Designing a nanobody against an AlpA family phage regulatory protein

This site on an AlpA family phage regulatory protein mixes helices with loops, and greasy side chains with charged ones. A binder must cover the nonpolar surface while compensating the polar groups it strips of water. All structures and binding effects here are computed estimates, untested by experiment.

Target sequence: MTTSADKNTFSPEEQFLRAWDVAKLLGISIPTVWRWAREGKLPKPVKISQRITVWKKTEIIPCVEALQAG

Starting nanobody: QVQLQESGGGLVQPGGSLRLSCAASGDTSRVYRYGWYRQAPGHQRELVAVKFSYGGTQYTESVKGRFTISRDNARKMVYLQMNSLKPEDTAVYYCNAATLSRYGGPVRVYDYWGQGTQVTVSS

Numbering runs sequentially along each chain, with no antibody scheme. Every mutation is in the binder, and each trial is compared with the parent sequence, the best design so far.

1. Binder R30 hydrogen-bonds to the backbone of target A69, S101 grazes target L67, and V109 rests on target W36 and K41. Are R30->I, S101->H and V109->L bad news for predicted binding? No, good news, and all are kept. I30 and H101 meet target Q68, and L109 keeps valine's partners. New backbone hydrogen bonds, from binder L100 to target Q68 and binder R102 to target Q68 and G70, may explain the shared gain.

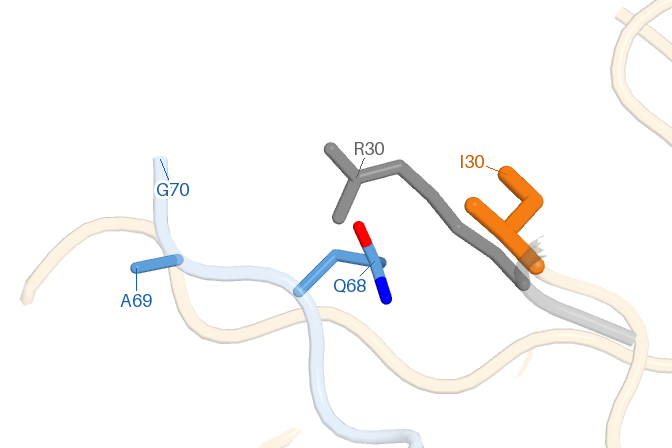
R30->I beside target Q68, A69 and G70, with the old side chain gray, the new one orange and target residues blue. Dashes in these pictures mark polar contacts in a single prediction; the text follows the consensus of the predictions, so the two can differ.

2. In CDR3, L109 lies against target W36 and K41. Is L109->I worth pursuing? Yes, it is predicted to bind better and is carried forward. Isoleucine keeps both partners, while binder L100 regains contact with target C63. Branching nearer the backbone may fit this surface better.

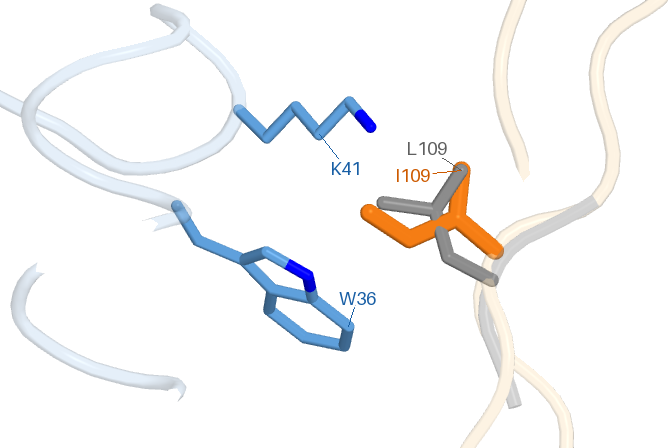
L109->I beside target W36 and K41.

3. Binder Y54 touches target P62, H101 touches target Q68, and I109 touches target W36 and K41. After Y54->T, H101->G and I109->L, does predicted binding go down? Yes, steeply. No reliable bound arrangement emerges. Leucine was accommodated at 109 earlier, so suspicion falls on the two lost rings.

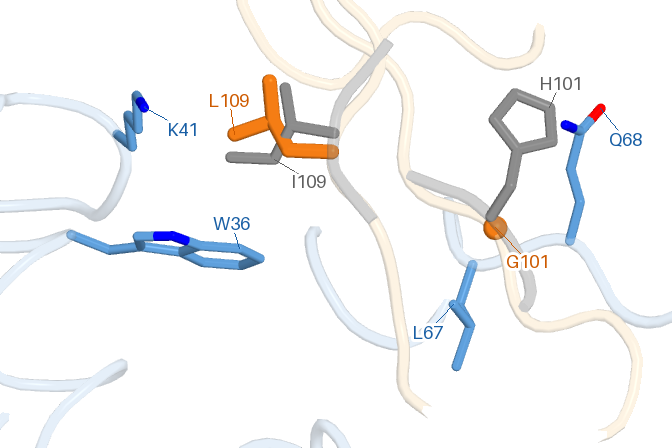
I109->L and H101->G near target W36, K41, L67 and Q68.

4. Binder I30 contacts target Q68, while G56 and R108 have no steady partner. Is predicted binding enhanced by I30->K, G56->S and R108->Y? Yes, and this becomes the parent sequence. K30 still meets target Q68, S56 grazes target P43 and E59, and Y108 brushes target W36. Such light contacts leave the gain unexplained.

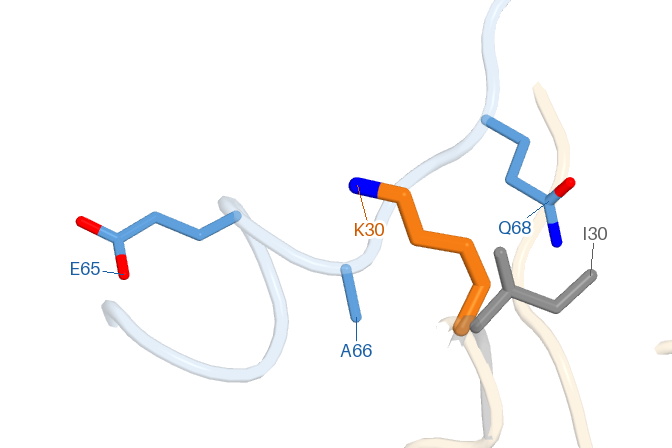
I30->K beside target E65, A66 and Q68.

5. Binder R33 rests on target K41, R102 touches target L67 and bonds through its backbone to Q68 and G70, and Y103 covers target G70. Should R33->Y with R102->F and Y103->L be considered a downgrade? Yes, a large predicted one. The complex cannot be modeled confidently, so the cause is unclear.

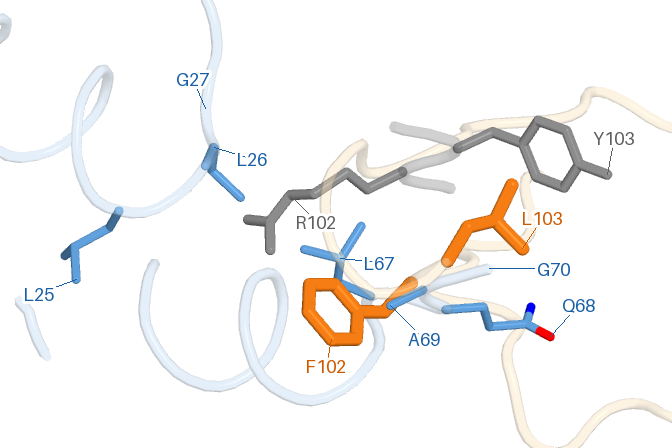
R102->F and Y103->L, laid onto the earlier design's pose, near target L67, Q68 and G70.

6. Binder R33 meets target K41, Y54 meets target P62, and L100 spans target W36, C63 and L67. Would R33->A, Y54->I and L100->V strengthen the grip? No, the modeled grip is far weaker. A33 loses steady contact, I54 keeps its partner, and V100 loses target W36 and the backbone bond to Q68. The shorter side chains may leave gaps.

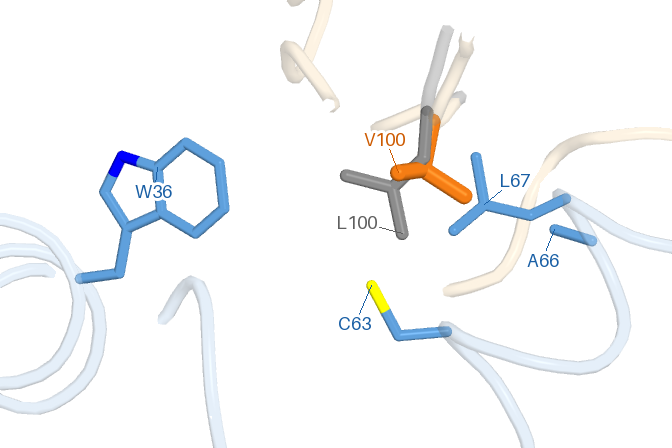
L100->V among target W36, C63, A66 and L67.

7. Binder Y108 only skims target W36. Is Y108->D bad news for predicted binding? Yes, it is. Aspartate skims the same residue, so contacts do not explain the loss, though a charge may be unwelcome beside that aromatic ring.

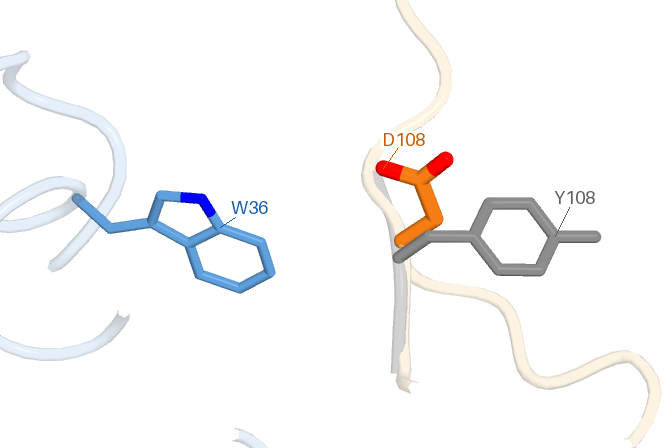
Y108->D beside target W36.

8. In CDR2, Y54 leans on target P62. Is Y54->L worth pursuing? Not for predicted binding, which is about unchanged, so tyrosine stays. Leucine settles against target T58 and E59, apparently trading one contact patch for a comparable one.

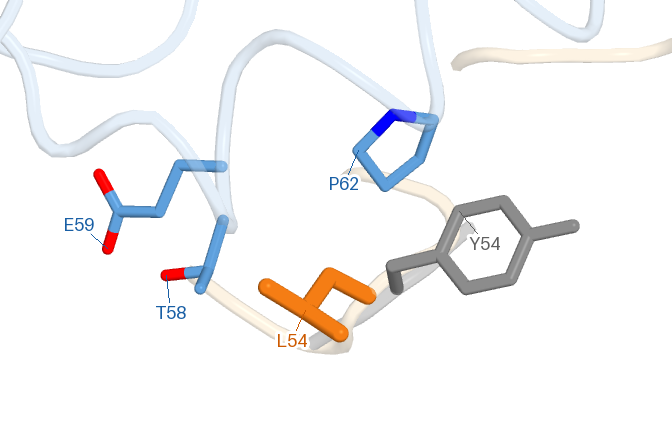
Y54->L near target T58, E59 and P62.

9. Binder R33 touches target K41, L100 covers target W36, C63 and L67, and V107 contacts target L26, G27, I28 and L67. After R33->H, L100->Q and V107->W, does predicted binding fall? Yes, sharply. No dependable complex results. A polar amide among greasy neighbors and a bulky ring in valine's place are both plausible causes.

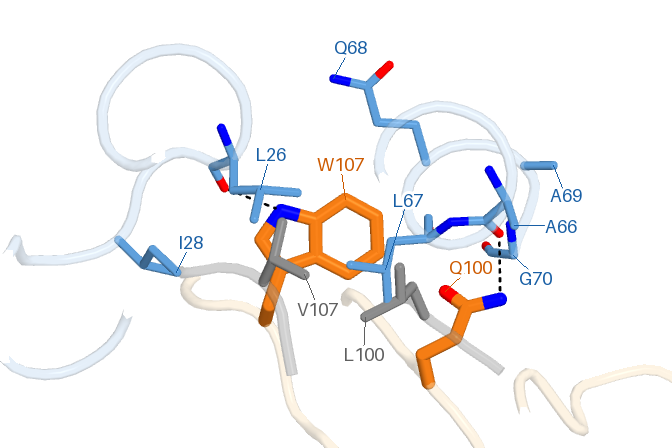
L100->Q and V107->W near target L26, I28 and L67.

10. Binder F52 covers target K41, L42 and P43, Y54 touches target P62, and V107 lies along target L26 to I28. Do F52->V, Y54->M and V107->Y enhance predicted binding? No, it is greatly diminished. The binder's placement becomes uncertain, perhaps through lost coverage at 52 or crowding at 107.

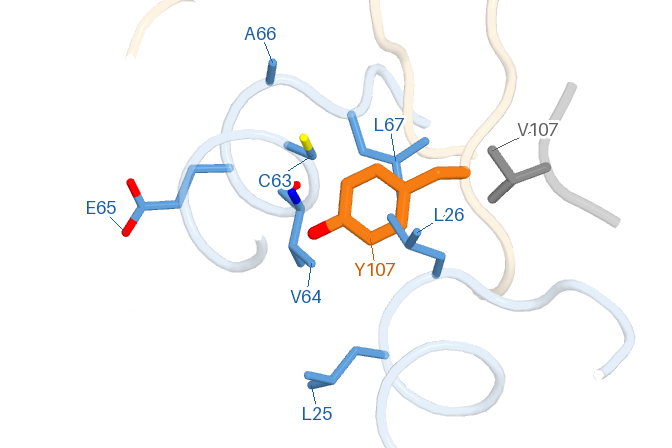
V107->Y, laid onto the earlier design's pose, near target L25, L26 and L67.

11. In CDR2, Q58 hydrogen-bonds to the backbone of target L42 and touches K44. Is Q58->M a downgrade? No, the prediction is a lateral move, and glutamine stays. Methionine contacts target G40 and K44, which may offset the lost bond.

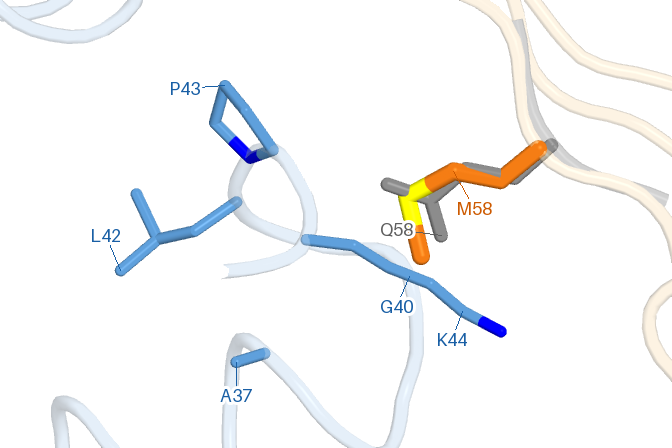
Q58->M near target G40, L42 and K44.

12. In CDR3, H101 sits against target Q68. Would H101->S strengthen the grip? No, it greatly weakens the predicted grip. Serine merely brushes target L67, binder L100 loses its backbone bond to target Q68, and binder Y103 leaves target G70. The histidine ring probably helps align CDR3 with the target's tail.

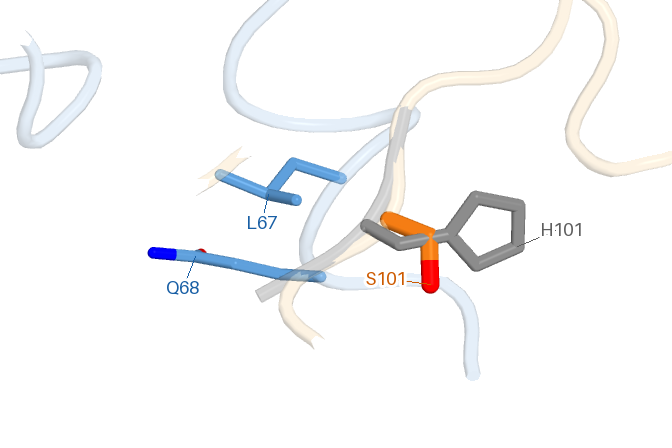
H101->S beside target L67 and Q68.

13. Binder K30 touches target Q68, R33 touches target K41, and Q58 bonds to target L42. Are K30->H, R33->E and Q58->W bad news? Yes, very bad for predicted binding. With no trustworthy model of the complex, neither the charge reversal nor the added rings can be singled out.

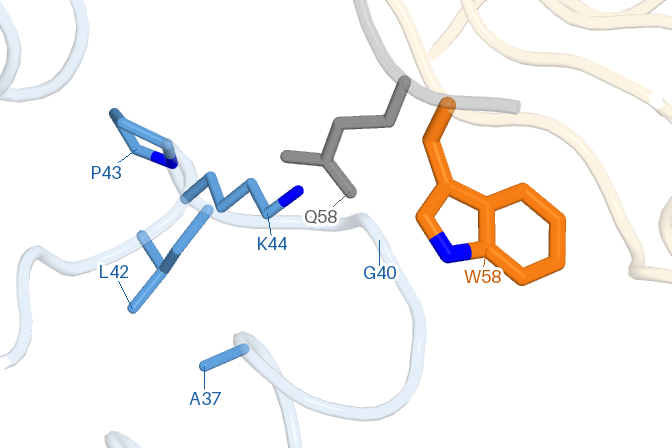
Q58->W near target G40, L42, P43 and K44.

14. Binder V107 contacts target L26, G27, I28 and L67, and shares a backbone hydrogen bond with G27. Is V107->P worth pursuing? No, it is predicted to bind far worse. Proline keeps most of those contacts but loses the bond, probably because it has no backbone NH to donate.

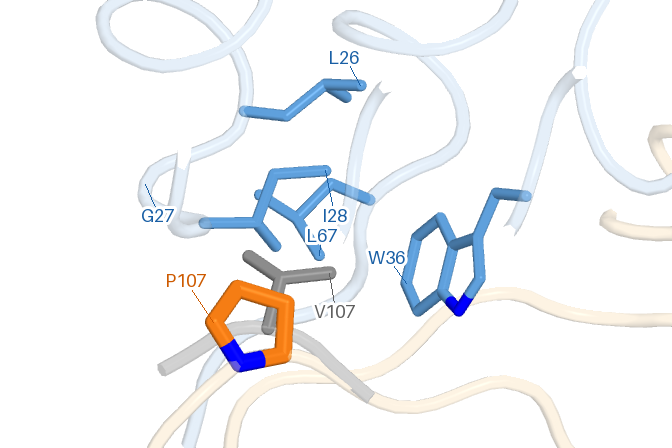
V107->P among target L26, G27, I28 and L67.

15. Binder V107 again starts against target L26 to I28 and L67. After V107->T, does predicted binding go down? No, it goes up, and threonine is kept. It retains the backbone bond to target G27 and contact with L67, and adds a hydrogen bond to the L26 backbone. A hydroxyl on a valine-sized side chain seems to repay some lost packing.

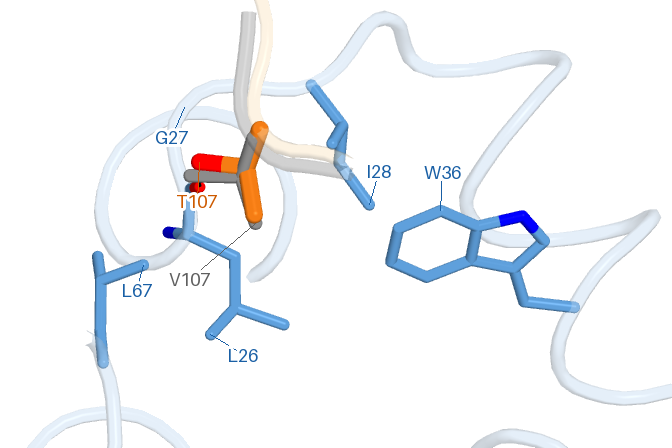
V107->T among target L26, G27, I28 and L67.

16. Binder Y54 touches target P62, R102 makes backbone bonds to target Q68 and G70, and P106 grazes target G27. Do Y54->F, R102->D and P106->Q enhance predicted binding? No, it is much diminished. F54 adds target P43 and E59, and Q106 still grazes G27, but D102 loses both bonds. Binder L100 and H101 also release target Q68, suggesting that CDR3 slips.

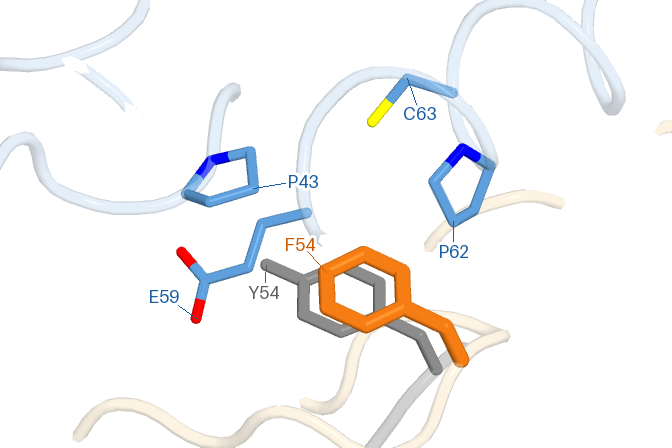
Y54->F near target P43, E59 and P62.

17. Binder L100 covers target W36, C63 and L67, T107 bonds to target L26 and G27 and touches L67, and Y108 brushes target W36. Is L100->V with T107->S and Y108->K a downgrade? Yes, a large one in the prediction. V100 loses target W36 and C63, S107 keeps its bonds but leaves target L67, and K108 still brushes W36. Thinner nonpolar packing may be responsible.

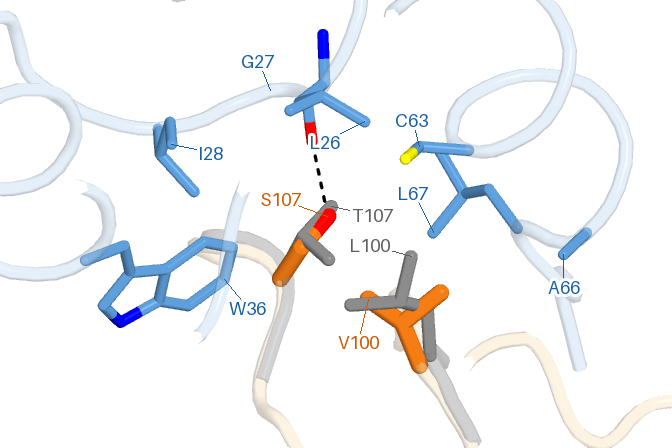
L100->V and T107->S near target L26, W36, C63 and L67.

18. Binder Y32 bonds to the backbone of target K41 and touches C63, R33 meets target K41, and L100 covers target W36, C63 and L67. Would Y32->R, R33->L and L100->H strengthen the grip? No, the predicted grip is far weaker. No convincing complex appears, possibly because polar groups now face nonpolar surface.

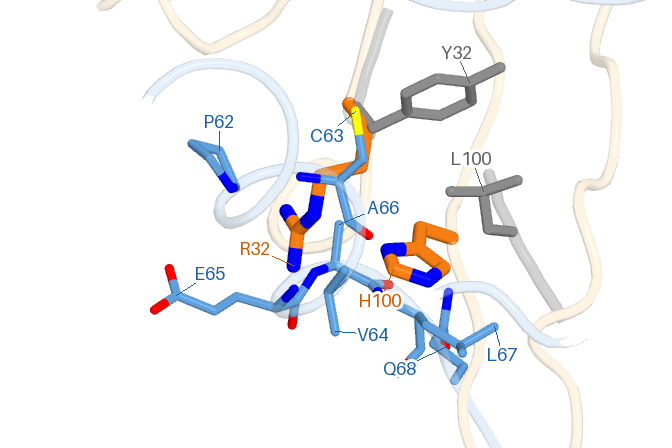
L100->H and Y32->R, laid onto the earlier design's pose, near target C63, A66 and L67.

19. Binder R33 rests on target K41, Y103 covers target A69 and G70, and Y108 skims target W36. Are R33->E, Y103->T and Y108->K bad news for predicted binding? Yes, very. Binder E33 and D111 form salt bridges with target K41, but T103 only grazes G70, K108 loses contact, and binder Q58 loses its bond to target L42. Exposed ion pairs may not repay those losses.

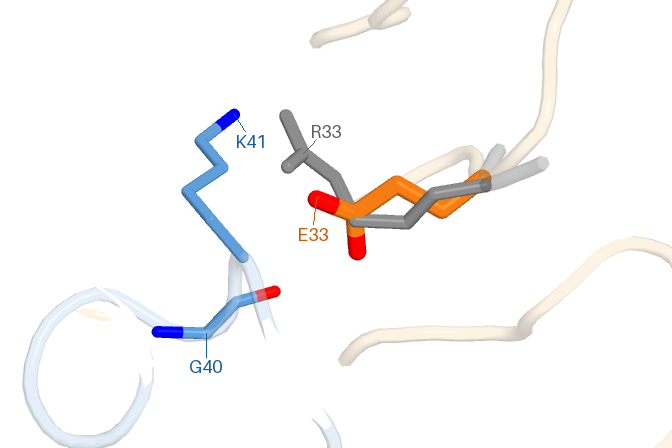
R33->E beside target G40 and K41.

The best design comes from trial 15 and is predicted to bind far better than the start, with a confidently modeled interface. It carries R30->K, G56->S, S101->H, V107->T, R108->Y and V109->I.

Final nanobody: QVQLQESGGGLVQPGGSLRLSCAASGDTSKVYRYGWYRQAPGHQRELVAVKFSYGSTQYTESVKGRFTISRDNARKMVYLQMNSLKPEDTAVYYCNAATLHRYGGPTYIYDYWGQGTQVTVSS

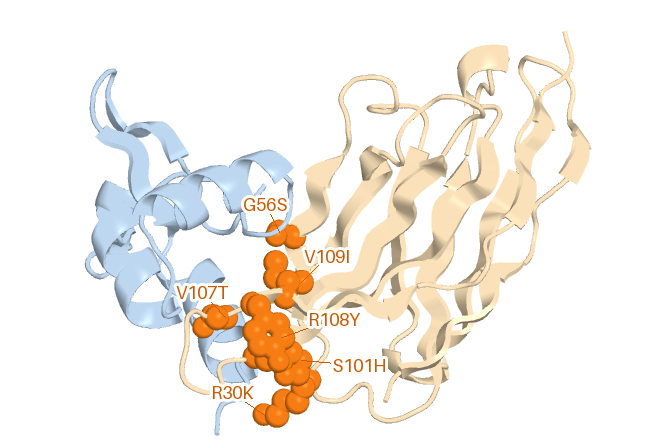
The final complex, with the target pale blue, the binder pale orange and side chains that differ from the start as orange spheres.

The predictions favor a CDR3 that combines nonpolar packing with hydrogen bonds to the target's backbone. Single mutations support histidine at binder position 101 against target Q68, threonine at 107 against target L26 and G27, isoleucine at 109 on target W36 and K41, and tyrosine over aspartate at 108.

Binder L100 covers target W36, C63 and L67, R102 and Y103 hold the target's tail, and Y32, R33 and F52 surround target K41. These look worth keeping, although they were changed only in combinations. Position 54 tolerates leucine and 58 tolerates methionine.

The models disfavor serine at 101, proline at 107 and, less certainly, large rings at 107 or smaller or polar residues at 100. Added salt bridges do not guarantee a predicted gain when packing and backbone bonds are lost.